# Fitting a minibinder to a bacterial dehydratase

How does a small protein grip a surface that mixes greasy side chains with exposed backbone? Hydrophobic groups favor burial, but burying a backbone amide or carbonyl strips away its water and calls for a new hydrogen-bond partner. This site on 3-hydroxyacyl-ACP dehydratase, a fatty acid synthesis enzyme from Bacteroidota, poses that problem.

Target sequence: MILQKSSFFTIKHIKQEEKGIAALLEINPGHTIFEGHFPGQPVVPGVCMLQMIKEVAEKALSRSLFLQEAAQIKYLQVLVPVAGAAVDLNIEWKTGLSFNASLKEGEQTIMKMSGIFQ

Starting 92-residue minibinder: DKELEALIELLVDMVAMSNGDPDQAIDMLGPGGMKPTVKMLERWLKAMKKALKRYEKKLKKTGSKAAKRAVKKLKAMIKVAKKRLKAARAAQ

A model of the two together, with the target as the first chain:
Amino acid sequence: MILQKSSFFTIKHIKQEEKGIAALLEINPGHTIFEGHFPGQPVVPGVCMLQMIKEVAEKALSRSLFLQEAAQIKYLQVLVPVAGAAVDLNIEWKTGLSFNASLKEGEQTIMKMSGIFQ
Amino acid sequence: DKELEALIELLVDMVAMSNGDPDQAIDMLGPGGMKPTVKMLERWLKAMKKALKRYEKKLKKTGSKAAKRAVKKLKAMIKVAKKRLKAARAAQ
Repeated sequence: MILQKSSFFTIKHIKQEEKGIAALLEINPGHTIFEGHFPGQPVVPGVCMLQMIKEVAEKALSRSLFLQEAAQIKYLQVLVPVAGAAVDLNIEWKTGLSFNASLKEGEQTIMKMSGIFQ
Repeated sequence: DKELEALIELLVDMVAMSNGDPDQAIDMLGPGGMKPTVKMLERWLKAMKKALKRYEKKLKKTGSKAAKRAVKKLKAMIKVAKKRLKAARAAQ
């Protein structure tokens, strides 16, 4: 829960169903990561998107997870952190802990990927 | 550059991404979809070299499989970053 502990993002709503997880996230634009990414132009690093997906899944499943595989990662839009703005995370389970995930801001898809947790 | 070092450690801890594809790993330090500038690549390379020294020390102390994989991944990422930096400088 590294990003949550440092207040990089908060989970405003989380719903777990058998088919997957839907979460509403807010990213903290005041987080010190944005001082270096990038001065005068805060943007969410791709690795932080993957880490948020992992942390949401860990919370929903109440266990530690390891991202064994990340595949077909597509960054469709740059995610700019805005106070109070909602980011939608959806995780769909395939077989076991194999999954598809997407991050959206409104109707705009920010990124999508597939992966396998352990 | 504490924040970048933390991001590099997160990336190293996300083992087996694309079976060690260092190009994809480097892309995750950026915002996705944006090409890094010369200044970004210089900053990333410095932070990766620093992280490599820390993991090499950990490997010597512990001999752990995790430290060994981290060292291998960081070396591959550094090689890619140097190649991209050379290309970015040539395009200026």

Each trial makes one replacement in the template, meaning the best binder so far, and is compared with it. These effects come from structure prediction, so neither the contacts nor the outcomes are measured, and real binding may differ.

## 1. R43A

With R43A, in binder helix 3, predicted affinity falls sharply. Arginine lies against target G36 and hydrogen-bonds to its backbone. Alanine's side chain cannot make that bond, and the variant cannot be placed reliably on the target.

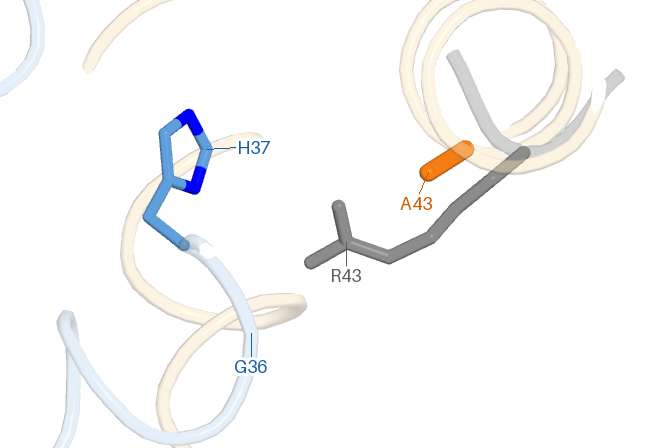
R43A, overlaid on the template's pose near target G36 and H37, with the old side chain gray, the new one orange and target residues blue. These views use one predicted model apiece and draw its polar contacts as dashes; the discussion ignores those that don't recur across predictions.

## 2. R43K

The R43K variant is predicted to bind worse. Lysine keeps the positive charge but loses the bond to target G36, and the binder shifts. Arginine's reach and hydrogen-bonding geometry appear to supply something that charge alone cannot.

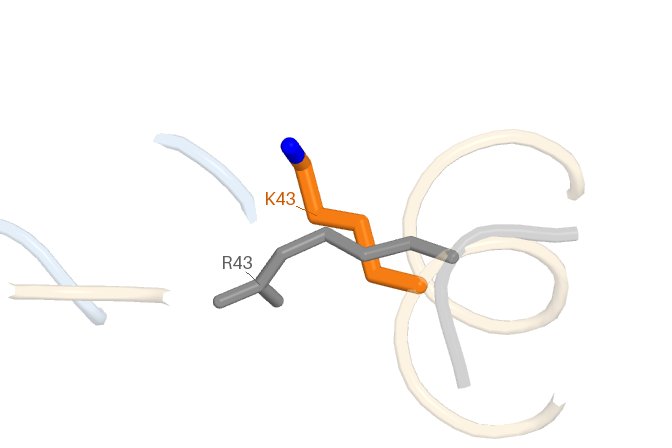
R43K, with the template overlaid on the new pose.

## 3. M34S

Predicted affinity falls with M34S, in the loop after binder helix 2. Methionine rests against target V78, whereas serine finds no lasting partner, probably being too short and polar. Binder M14 also loses contact with target V47.

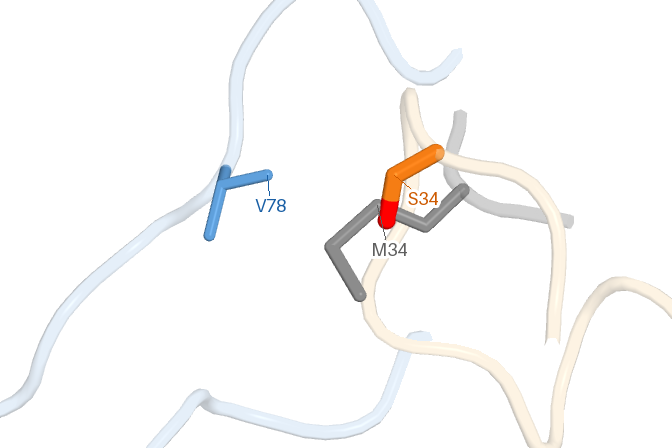
M34S beside target V78.

## 4. P31G

With P31G, in the same loop, predicted affinity rises, and this variant becomes the template. Proline sits against target F38 and V43, while glycine only grazes H37, V43, V44 and V78. Binder M17 also meets target F66. Removing the rigid ring may let the loop settle more comfortably.

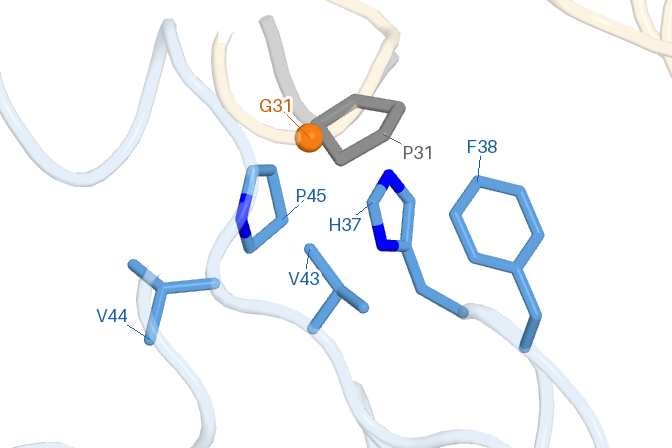
P31G among target H37, F38, V43, V44 and P45.

## 5. M34L

M34L leaves predicted affinity about the same, so methionine stays. In this template it contacts target F38, and leucine does likewise. Together with the serine result, this suggests that hydrophobic bulk matters more here than exact shape.

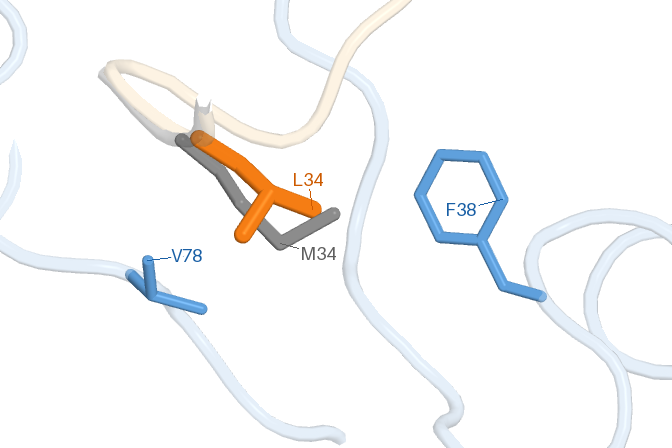
M34L near target F38 and V78.

## 6. M28F

M28F, in binder helix 2, is predicted to bind far worse. Phenylalanine keeps the backbone hydrogen bonds to target G46 and V47 and the packing against V47 and L50, and adds I73 and Y75. More contact need not mean a better fit: the stiff ring may crowd a space that suits flexible methionine.

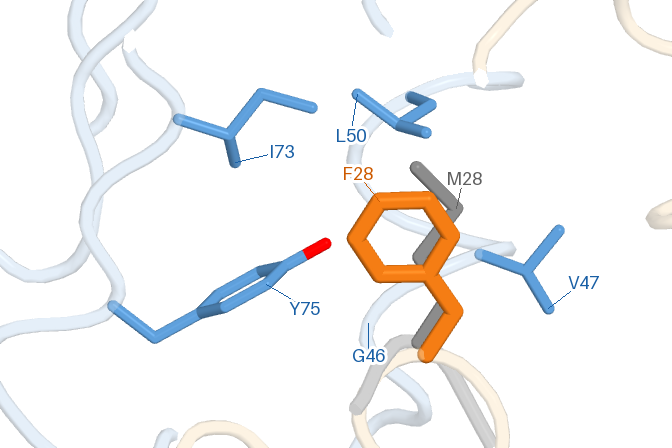
M28F among target G46, V47, L50, I73 and Y75.

## 7. G30S

Predicted affinity falls with the loop replacement G30S. The backbone hydrogen bond to target G46 survives, so the contacts do not explain the loss. The loop may need a conformation that glycine adopts more easily.

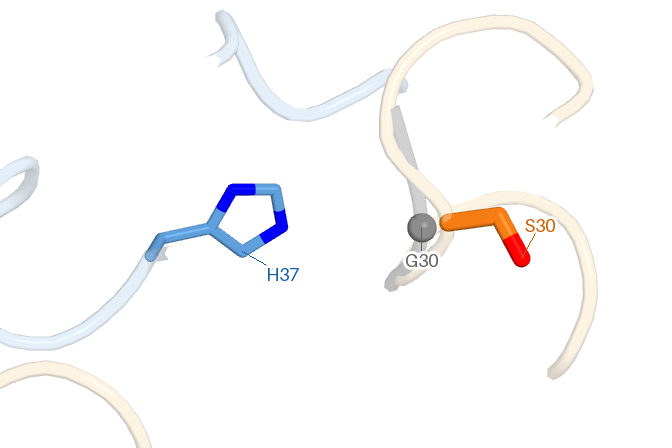
G30S beside target H37.

## 8. L7F

With L7F, in binder helix 1, predicted affinity falls steeply. Leucine nestles against target P45, while the phenylalanine variant has no dependable placement. The larger ring probably lacks room.

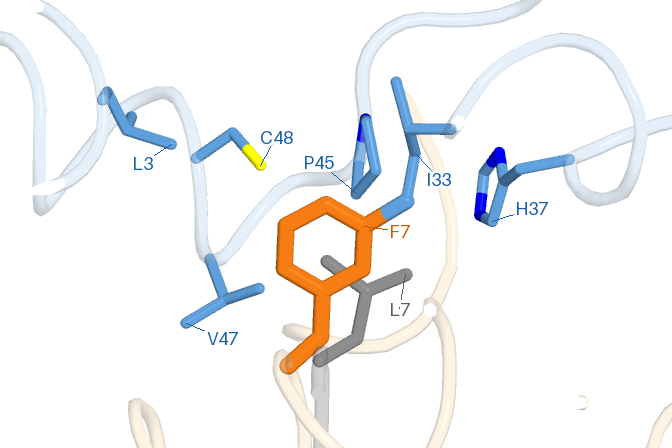
L7F among target L3, I33, H37, P45, V47 and C48.

## 9. S18H

S18H, in the loop after binder helix 1, makes little difference to predicted affinity and is not kept. Serine brushes target Q68, E69 and A70, and histidine only Q68. Binder Q24 loses contact with target I73, at no evident net cost.

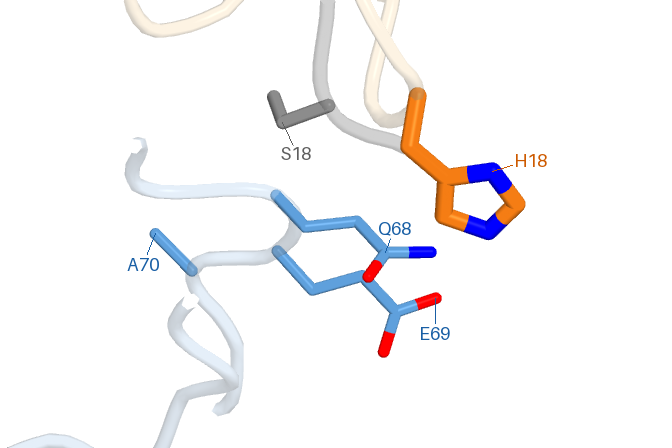
S18H near target Q68, E69 and A70.

## 10. A66R

A66R, in binder helix 4, is predicted to bind better and joins the template. Neither residue makes sustained contact with the target, so the interface offers no explanation.

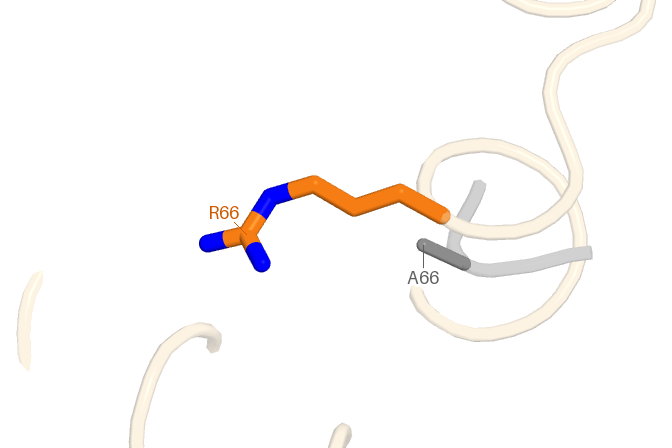
A close view of A66R.

## 11. G20I

Predicted affinity falls with G20I, in the loop before binder helix 2. Isoleucine reaches target A70, where glycine has no regular partner, but the binder shifts. Helix 1 trades contacts: binder L7, for example, leaves target P45 for L3. That rearrangement may outweigh the added packing.

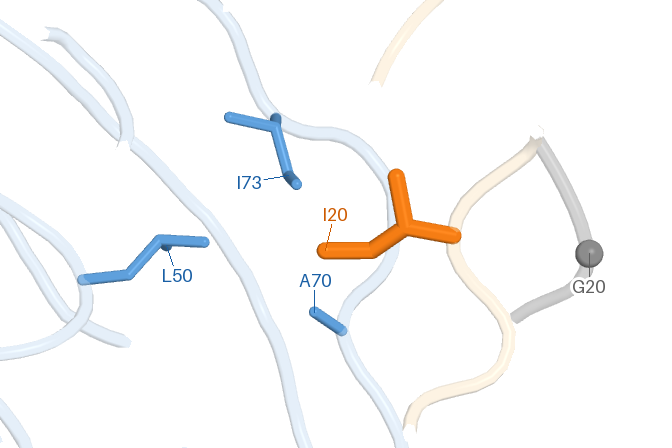
G20I near target L50, A70 and I73, with the template overlaid on the new pose.

## 12. R43M

The R43M variant is predicted to bind much worse. Methionine is long, but its side chain cannot donate a hydrogen bond to target G36. That contact disappears and the binder moves, suggesting that length alone is no substitute for arginine's guanidinium group.

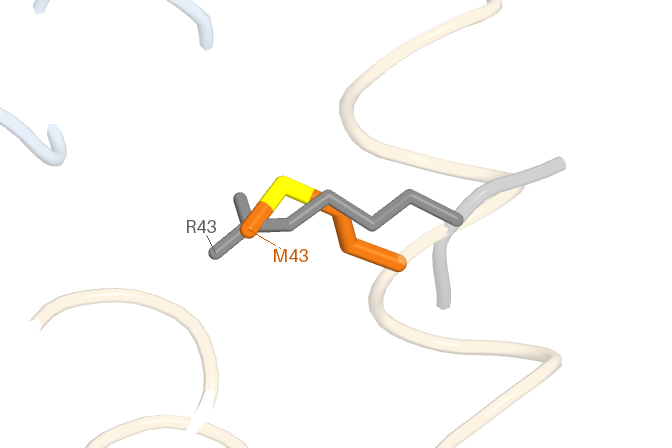
R43M, with the template superimposed on the new pose.

## 13. A51V

Predicted affinity holds roughly steady with A51V, in binder helix 3, and alanine stays. Neither side chain engages the target. Binder E3 gains a hydrogen bond to target T32 and escapes the like charge of target E35, without clear benefit.

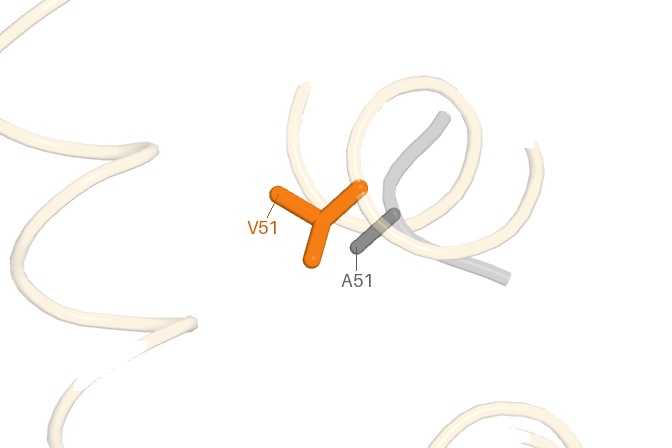
A close view of A51V.

## 14. M17E

With M17E, in the loop after binder helix 1, predicted affinity rises, giving a new template. Methionine only skims target F66, while glutamate lies against it. Binder N19 also gains a backbone-to-backbone hydrogen bond with target Q68, so the benefit may come from a better-seated loop.

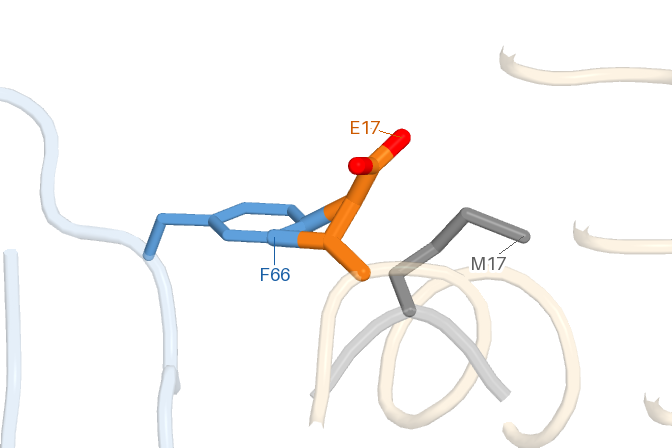
M17E beside target F66.

## 15. Q24F

Q24F, in binder helix 2, is predicted to bind worse. Both residues touch target I73, but phenylalanine cannot reproduce glutamine's hydrogen bond to the backbone of target A70. The bond from binder N19 to target Q68 also goes, as does binder L10's contact with target V47. The lost polar pairing is a likely cause.

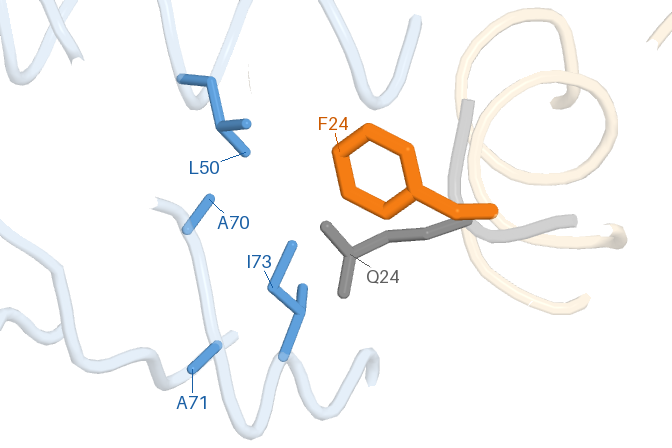
Q24F among target L50, A70, A71 and I73.

## 16. M28R

Predicted affinity falls a long way with M28R. Arginine retains methionine's contacts and reaches target Y75, but puts a charge beside hydrophobic V47 and L50, which is probably costly. Binder N19 and Q24 also lose their hydrogen bonds to the target.

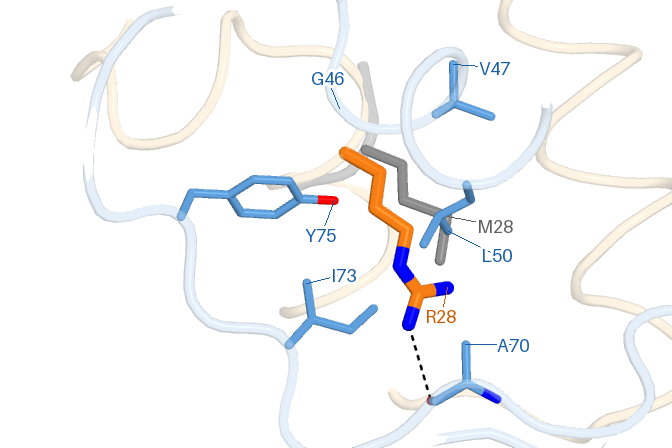
M28R among target G46, V47, L50, A70, I73 and Y75.

## 17. G20I

On the current template, G20I is predicted to bind better, and it is kept. Isoleucine again adds a contact with target A70, this time without shifting the binder. Binder L7 gains target V47, while contacts with target I33 and I73 are lost. Only M17E separates this template from that of trial 11, so it may position the loop to accommodate isoleucine.

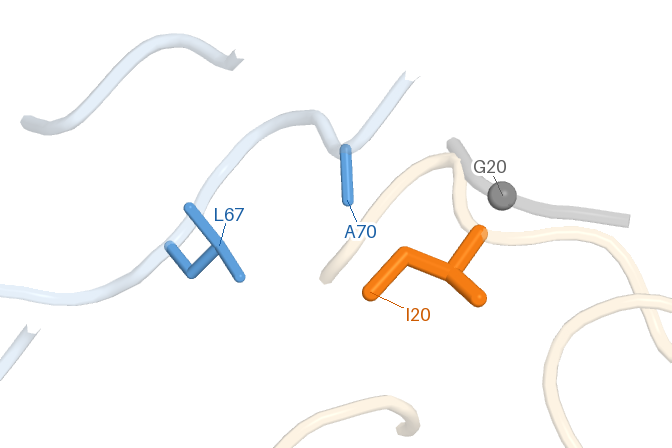
G20I near target L67 and A70.

## What this target wants

The best design carries M17E, G20I, P31G and A66R. It is predicted to bind far better than the start, with a confidently modelled interface.

Final sequence: DKELEALIELLVDMVAESNIDPDQAIDMLGGGGMKPTVKMLERWLKAMKKALKRYEKKLKKTGSKRAKRAVKKLKAMIKVAKKRLKAARAAQ

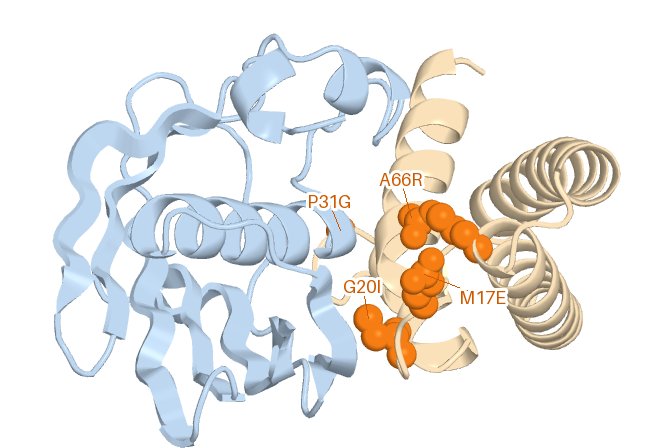
The final complex, with the target pale blue, the binder pale orange and side chains that differ from the start as orange spheres.

The predictions favor a hydrophobic center, with binder L7, L10, L11, M14 and M28 gathered around target V47. Leucine suits position 7 and methionine suits 28; avoid phenylalanine at either, and arginine at 28. Nearby, binder M34, M40 and W44 cover target F38, with methionine or leucine preferred to serine at 34.

They also favor hydrogen bonds to the target's backbone. The binder's main chain pairs with target G46 and V47 through positions 28 and 30, and with Q68 through 19. Binder R43 and Q24 reach target G36 and A70, respectively. Avoid nonpolar replacements at both, and even lysine at 43.

In the binder's loops, the predictions favor glycine at 30 and 31 and glutamate at 17, with isoleucine at 20 helping only once that glutamate is in place.